The target was a bacterial PhnB-like domain-containing protein.

Target sequence: MSRLITCLWFANNNGEEAVEYYMNIFNKAPGEHSAVVGDITRSPKASEEVSGRPEGSVMTAECEIDGISFMFLNGGPMEQFKINGGTSYIVECETQEEIDYFWERLSAVPEAEQCGWCTDKFGITWQIAPRILDEMMRDPNKAEAVTAAFMPMKKLDLETIRKAGE

Starting binder sequence: SPSPLRALSPRKTRVILMAYKPQLLYKLAKAPSRARSIRLVRAMLGIIRLFNPRDRFTQSMGRWARELLEAYKAGTGEEFLAR

Folding the sequences together gives this model.
């Protein structure tokens, strides 16, 4: 059981939409991926005046995505609690099919696309990368050529990267 | 009827009550009158009462909210928050 939990503040109060979105993405992905929904806490009547949220609205939704524990918290619009690219999640992919699958479904901000990095519609930043890239970058005979190959890319093209590392 | 919030773990209690605090402060900053501020702080006290009263964080938030209420009644709420 993880003792580290990522709590994400949803300024738009749409954390349950995000849970559904990630459940659908990760549970239908090619390869070995999984996601499960955990406990849900709902807003009480008494909170409506403070939160603006009606009774029964989702306040927190817990989930686990590929072994990472999350709590999605519908905290409303707060300047100091912004999701940004200073935190990101790496999805290690084995195949181009996996890379294409995650990229197509997660990348929502064209301006944020570079070197396998993308930002989804909830503002979360992802790195969609082939696992073999780490091996190539650790090899001093391959690292420079492999870097030159992927630096101009947005979505990573595994075949081009493999060829550079030959 | 007993609130399901009374059964929350200490961690969930702390996270959720802490999340209500900035929401309250946001609304207090925009409140057009002292009467509205007092109403908002009373609403926060109503929320806190739904949590486990034996939980240390619930008690601390309750004490904070009661002191804040008295400060707004006295016209010193903004000074209280600036501490």
């Amino acid at each position: 059981m993880s003792r580290l939990i990522t709590c994400l503040w949803f300024a738009n109060n749409n954390g349950e939409e995000a849970v559904e979105y990630y459940m659908n993405i990760f549970n239908k992905a090619p390869g070995e991926h999984s996601a499960v929904v955990g406990d849900i806490t709902r807003s009480p009547k008494a909170s409506e005046e403070v939160s603006g949220r009606p009774e029964g609205s989702v306040m927190t939704a817990e989930c686990e995505i590929d072994g990472i524990s999350f709590m999605f918290l519908n905290g409303g619009p707060m300047e100091q609690f912004k999701i940004n690219g200073g935190t990101s999640y790496i999805v290690e992919c084995e195949t181009q099919e996996e890379i294409d699958y995650f990229w197509e479904r997660l990348s929502a901000v064209p301006e944020a696309e570079q070197c396998g990095w993308c930002t989804d519609k909830f503002g979360i930043t992802w790195q969609i990368a082939p696992r073999i890239l780490d091996e190539m970058m650790r090899d001093p005979n391959k690292a420079e050529a492999v870097t030159a190959a992927f630096m101009p890319m947005k979505k990573l093209d595994l075949e081009t990267i493999r060829k550079a590392g030959e | 009827s007993p609130s399901p919030l009374r059964a929350l773990s200490p961690r969930k209690t702390r996270v959720i009550l802490m999340a209500y605090k900035p929401q309250l402060l946001y609304k207090l900053a925009k409140a057009p009158s002292r009467a509205r501020s007092i109403r908002l702080v009373r609403a926060m006290l109503g929320i806190i009462r739904l949590f486990n009263p034996r939980d240390r964080f619930t008690q601390s938030m309750g004490r904070w909210a009661r002191e804040l209420l008295e400060a707004y009644k006295a016209g010193t709420g903004e000074e209280f928050l600036a501490r």

Every structure and every change in binding described here was predicted by computation, and none was measured.

## Design 1: both helices and beyond

The Pro22→Phe + Lys30→Gln + Ile38→Gln + Phe57→His variant was predicted to engage the target more strongly than the starting binder did. Pro22, in the binder's first helix, had touched only target Phe81, whereas Phe22 also reached Trp9 and Met78, a hydrophobic cluster well suited to an aromatic ring. Binder Gln23 gained a hydrogen bond to the backbone of target Gly75, while binder Lys27 traded its hydrogen bonds to the target backbone for packing against Val50.

The other edited positions made no lasting target contact, so Phe22 was the likeliest contributor, although it was not tested alone. All four edits were carried forward as the working design.

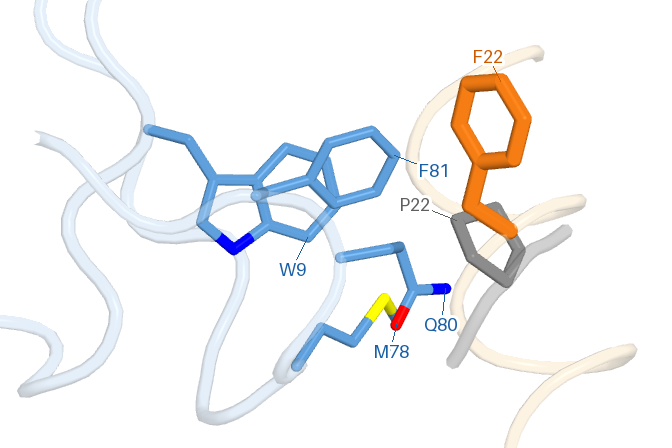
Pro22→Phe, with the old side chain in gray, the new one in orange, and target Trp9, Met78, Gln80 and Phe81 in blue. The close-ups each come from a single predicted structure, whose polar contacts are dashed; the text goes by what most predictions agree on, which may be fewer bonds.

## Design 2: position 19

With Ala19→Ser, the modelled complex stayed about as stable as before. Serine lay against target Trp9 and Leu73, just as alanine had. This spot on the first helix apparently accepted either small side chain, with no evident use for a hydroxyl group. The working design kept alanine.

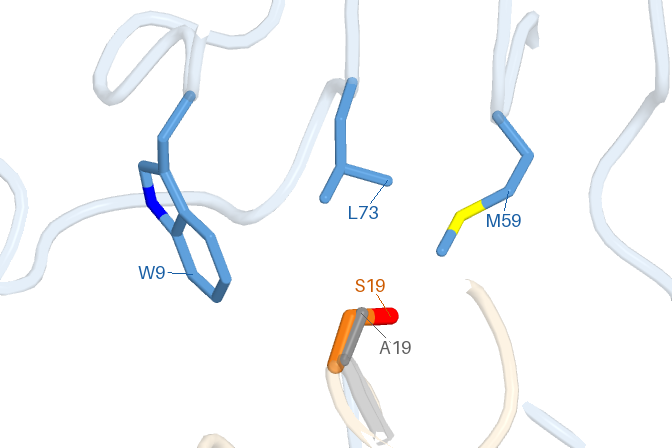
Ala19→Ser beside target Trp9, Met59 and Leu73.

## Design 3: two tryptophans

Carrying Arg11→Trp + Tyr26→Trp, the predicted complex appeared about as stable as that of the working design. On the first helix, Trp11 kept arginine's contact with target Ile5 and added Met71, while Trp26 met target Met78 as tyrosine had. The larger rings brought no net benefit, and neither was kept.

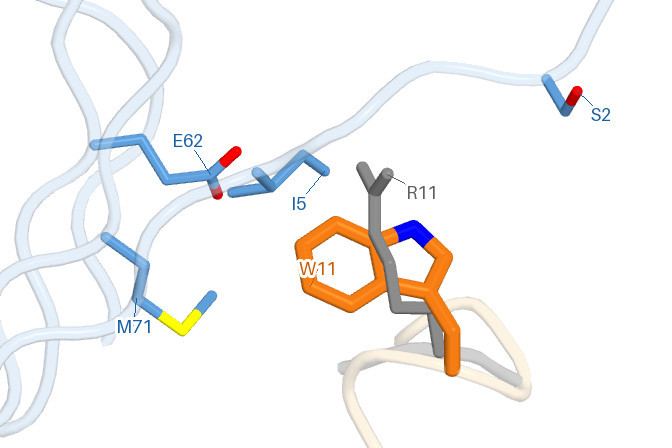
Arg11→Trp with target Ser2, Ile5, Glu62 and Met71.

## Design 4: leucines and isoleucines

With Leu8→Thr + Ile16→Gln + Ile47→Met + Leu50→Phe present, the binder's predicted hold on the target loosened greatly. Binder loop position 8 lost its contact with target Thr41. Binder Ile16 had rested against target Thr41, Met59 and Thr60; glutamine hydrogen-bonded to Thr41 and kept Met59 but lost Thr60. On the second helix, Met47 preserved isoleucine's contacts, while position 50 shifted from target Pro44 to Ala46.

Losing nonpolar packing around Thr41 may have cost more than a hydrogen bond repaid, but no edit was isolated. All were dropped.

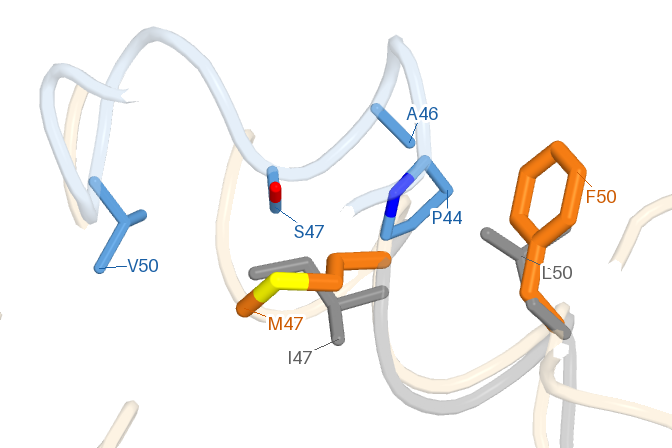
Ile47→Met + Leu50→Phe near target Pro44, Ala46, Ser47 and Val50.

## Design 5: positions 5, 11, 23 and 43

The Leu5→Ile + Arg11→Tyr + Gln23→Met + Ala43→Val variant was computed to engage the target about as strongly as the working design did. Binder Ile5 still touched target Pro44, Tyr11 added target Met71, and Val43 settled against target Glu49 and Val50, which alanine had only grazed. However, binder Met23 gave up the hydrogen bond to target Gly75, and binder Ile47 lost target Ala46. Gains and losses may have cancelled, and the edits were set aside.

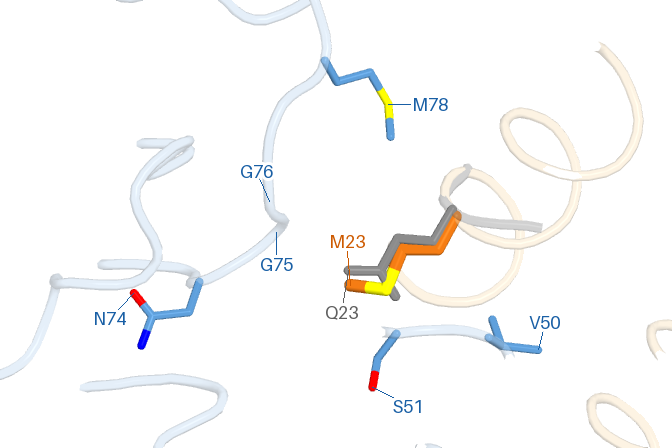
Gln23→Met among target Val50, Ser51, Asn74, Gly75, Gly76 and Met78.

## Design 6: position 40

After Leu40→Arg, the complex's predicted strength was essentially unchanged. Leucine, on the second helix, had leaned on target Glu49, and arginine added a salt bridge to it. Elsewhere, binder Ala43 gained contact with that glutamate, but binder Tyr20 lost its hydrogen bond to target Ser47. Surface salt bridges compete with water and often yield little, which may have applied here. Leucine stayed.

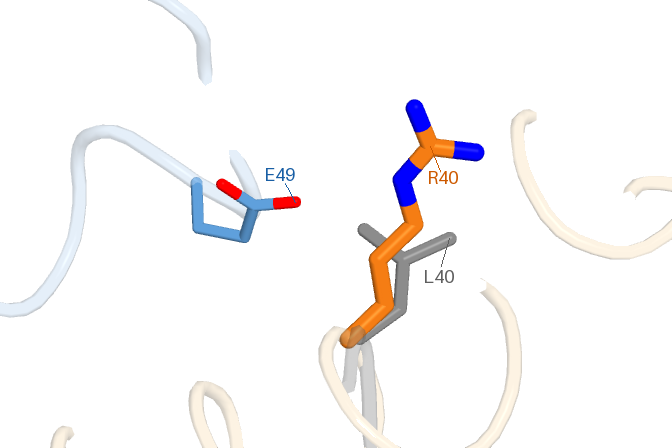
Leu40→Arg next to target Glu49.

## Design 7: positions 12, 20, 22 and 40

Carrying Lys12→Met + Tyr20→Gln + Phe22→Arg + Leu40→Tyr, the modelled complex appeared far less stable than that of the working design. The binder could not be placed reliably, so only the old contacts offered clues. Binder Lys12 had formed salt bridges with target Asp39 and Glu62, which methionine cannot do. The binder also lost the Tyr20 ring from target Ser47 and Met59, and the Phe22 ring from the hydrophobic cluster. Any of these losses could have mattered, and no edit was retained.

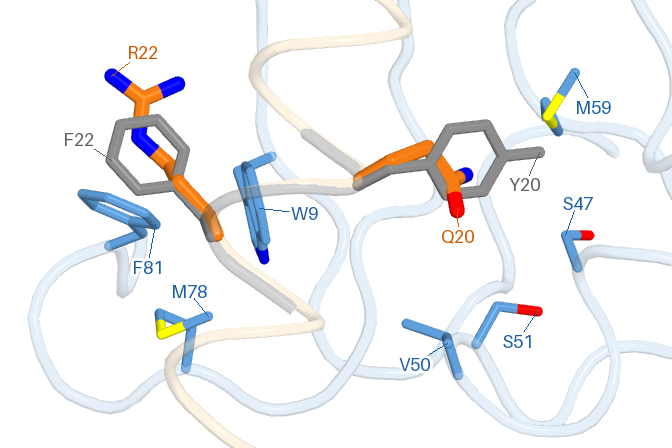
Phe22→Arg + Tyr20→Gln with target residues including Trp9, Ser47, Met59, Met78 and Phe81.

## Design 8: position 46

With Gly46→Val in place, the binder's grip was predicted to hold much as before. Like glycine, valine on the second helix only brushed target Ala46, and neighbouring binder Ile47 lost its contact with that alanine. Position 46 seemed too peripheral to offer much, and glycine remained.

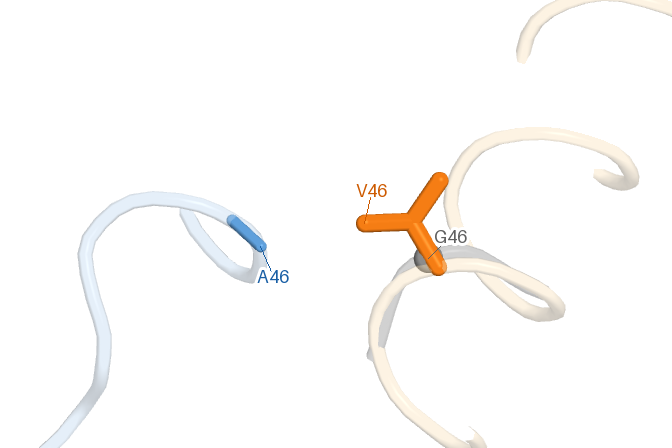
Gly46→Val beside target Ala46.

## Design 9: a lysine and three rings

The Arg11→Lys + Arg39→Tyr + Ala43→Phe + Leu50→Tyr variant was predicted to engage the target far less strongly than the working design did. No trustworthy bound arrangement emerged. Previously, binder Arg11 had touched target Ile5, Arg39 had formed a salt bridge with target Glu49, and Leu50 had met target Pro44. Three new rings on the second helix, one replacing the small Ala43, may have crowded the interface while removing a charge pair. The edits were discarded.

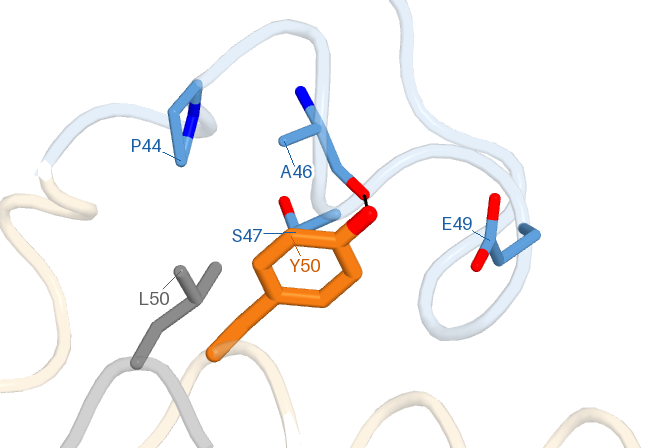
Leu50→Tyr with target Pro44, Ala46, Ser47 and Glu49.

## Design 10: position 50

Following Leu50→Glu, the computed complex remained about as strong as before. Glutamate kept leucine's contact with target Pro44 and also reached Ala46. Its methylene groups could plausibly supply the packing while its charge stayed in water. The edit was not adopted at this step.

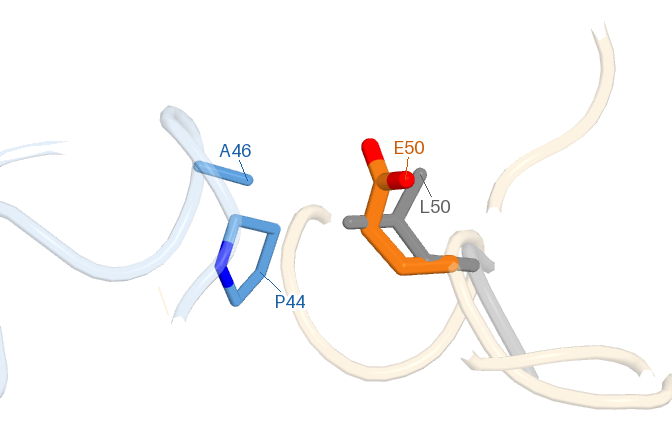
Leu50→Glu near target Pro44 and Ala46.

## Design 11: positions 12, 16, 20 and 47

Carrying Lys12→Tyr + Ile16→Val + Tyr20→Asn + Ile47→Arg, the predicted complex appeared much less stable than that of the working design. Its geometry was too uncertain to assign new contacts. The edits removed the binder's charged partner for target Asp39 and Glu62, shortened side chains that had covered target Met59, and put a charge where isoleucine had met target Ala46, Ser47 and Val50. These possible costs could not be separated, and the working design stood.

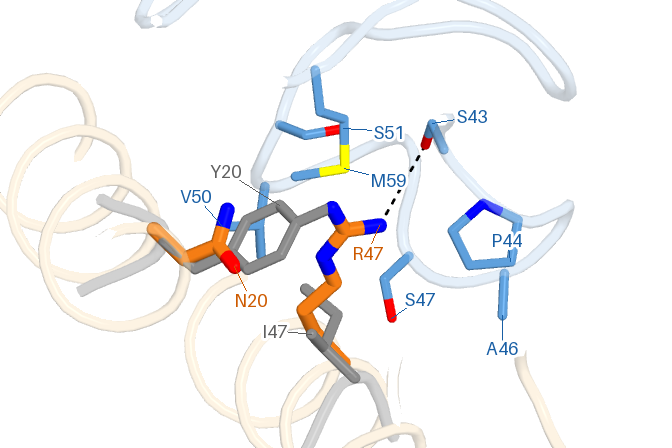
Ile47→Arg + Tyr20→Asn with target residues including Ala46, Ser47, Val50 and Met59.

## Design 12: position 43

Once Ala43→Trp was present, the binder's modelled hold loosened. Alanine had sat just within reach of target Ala46, Glu49 and Val50. Tryptophan pressed against Glu49, but binder Arg39 and Leu40 both lost contact with that residue, salt bridge included. The bulky ring seemed to displace its neighbours on the second helix from the target, and alanine was kept.

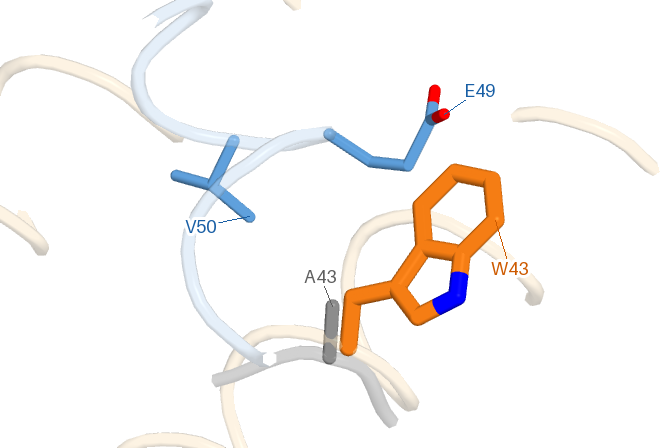
Ala43→Trp beside target Glu49 and Val50.

## Design 13: positions 23 and 47

The Gln23→Trp + Ile47→Tyr variant was predicted to bind far less strongly than the working design did. Binder Trp23 kept glutamine's contacts and spread over target Gly76, Pro77 and Met78, while binder Tyr47 reached target Pro44 but lost Ala46 and Val50. Binder Val15 and Tyr20 gained packing, yet Phe22 lost target Met78 and Leu40 lost target Glu49.

The contacts alone did not explain so large a drop, though the bigger rings may have spoiled a close fit. Neither was kept.

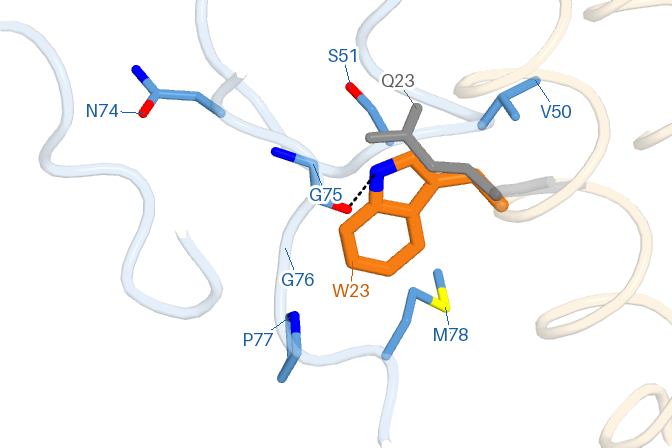
Gln23→Trp with target residues including Ser51, Gly75, Gly76, Pro77 and Met78.

## Design 14: position 26

Owing to Tyr26→Asp, the predicted complex strengthened. Aspartate, on the first helix, touched target Met78 just as tyrosine and tryptophan had, so the contacts did not explain the gain. An aromatic ring was apparently unnecessary here, and better solvation or longer-range electrostatics may have favored a small acid. Asp26 joined the working design.

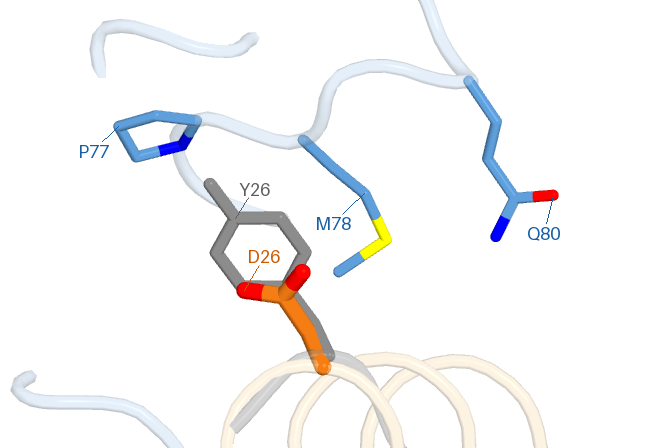
Tyr26→Asp near target Pro77, Met78 and Gln80.

## Design 15: positions 23 and 50

With Gln23→Met + Leu50→Glu present, the binder's predicted hold tightened. Binder Met23 gave up glutamine's hydrogen bond but packed against target Ser51, Gly75 and, newly, Met59, while Glu50 kept target Pro44. Binder Tyr20 switched its hydrogen bond from target Ser47 to Ser43. Binder Arg36 formed a salt bridge with target Glu49 as Arg39 stopped packing there.

Neither edit had brought a gain earlier, Met23 in design 5 or Glu50 in design 10. Methionine's nonpolar contact with Met59, absent in design 5, may have helped, but so might the pairing or the presence of Asp26. Both edits were kept.

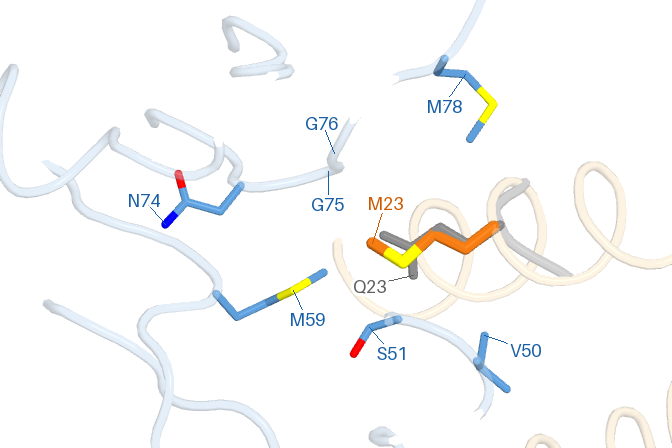
Gln23→Met with target residues including Ser51, Met59, Gly75 and Met78.

## What the target wanted

Design 15 was the best overall, with predicted binding far stronger than at the start. It carried Pro22→Phe + Gln23→Met + Tyr26→Asp + Lys30→Gln + Ile38→Gln + Leu50→Glu + Phe57→His.

Final binder sequence: SPSPLRALSPRKTRVILMAYKFMLLDKLAQAPSRARSQRLVRAMLGIIREFNPRDRHTQSMGRWARELLEAYKAGTGEEFLAR

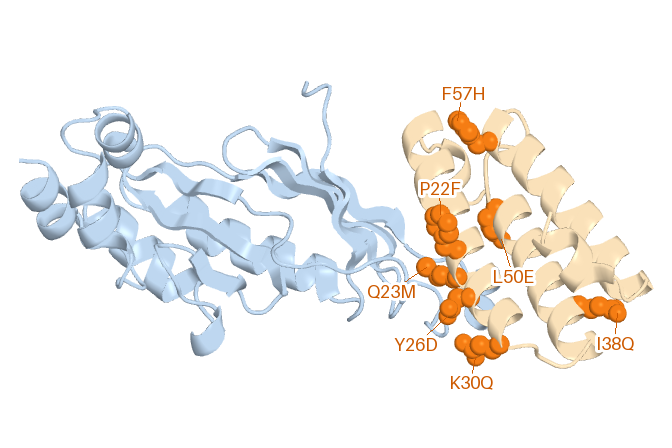
The whole final complex, with the target in pale blue, the binder in pale orange and side chains that differ from the start as orange spheres.

The predictions favored a first helix with a positive charge at position 12 for target Asp39 and Glu62, a branched nonpolar residue at 16 for Thr41 and Met59, and aromatic rings at 20 and 22 for Met59 and the Trp9 and Phe81 cluster. On the second helix, they favored isoleucine at 47 against target Ala46, Ser47 and Val50, with an arginine within reach of Glu49. These preferences were inferred largely from combined edits, as was flexible methionine at 23 alongside glutamate at 50. Only aspartate at 26 improved predicted binding as a lone edit.

Binder positions 11, 19, 40 and 46 tolerated some substitution without benefit. The predictions argued against stripping several of the main contact residues at once, and against bulky rings at 43 or at 23 and 47 together, even where they touched more of the target.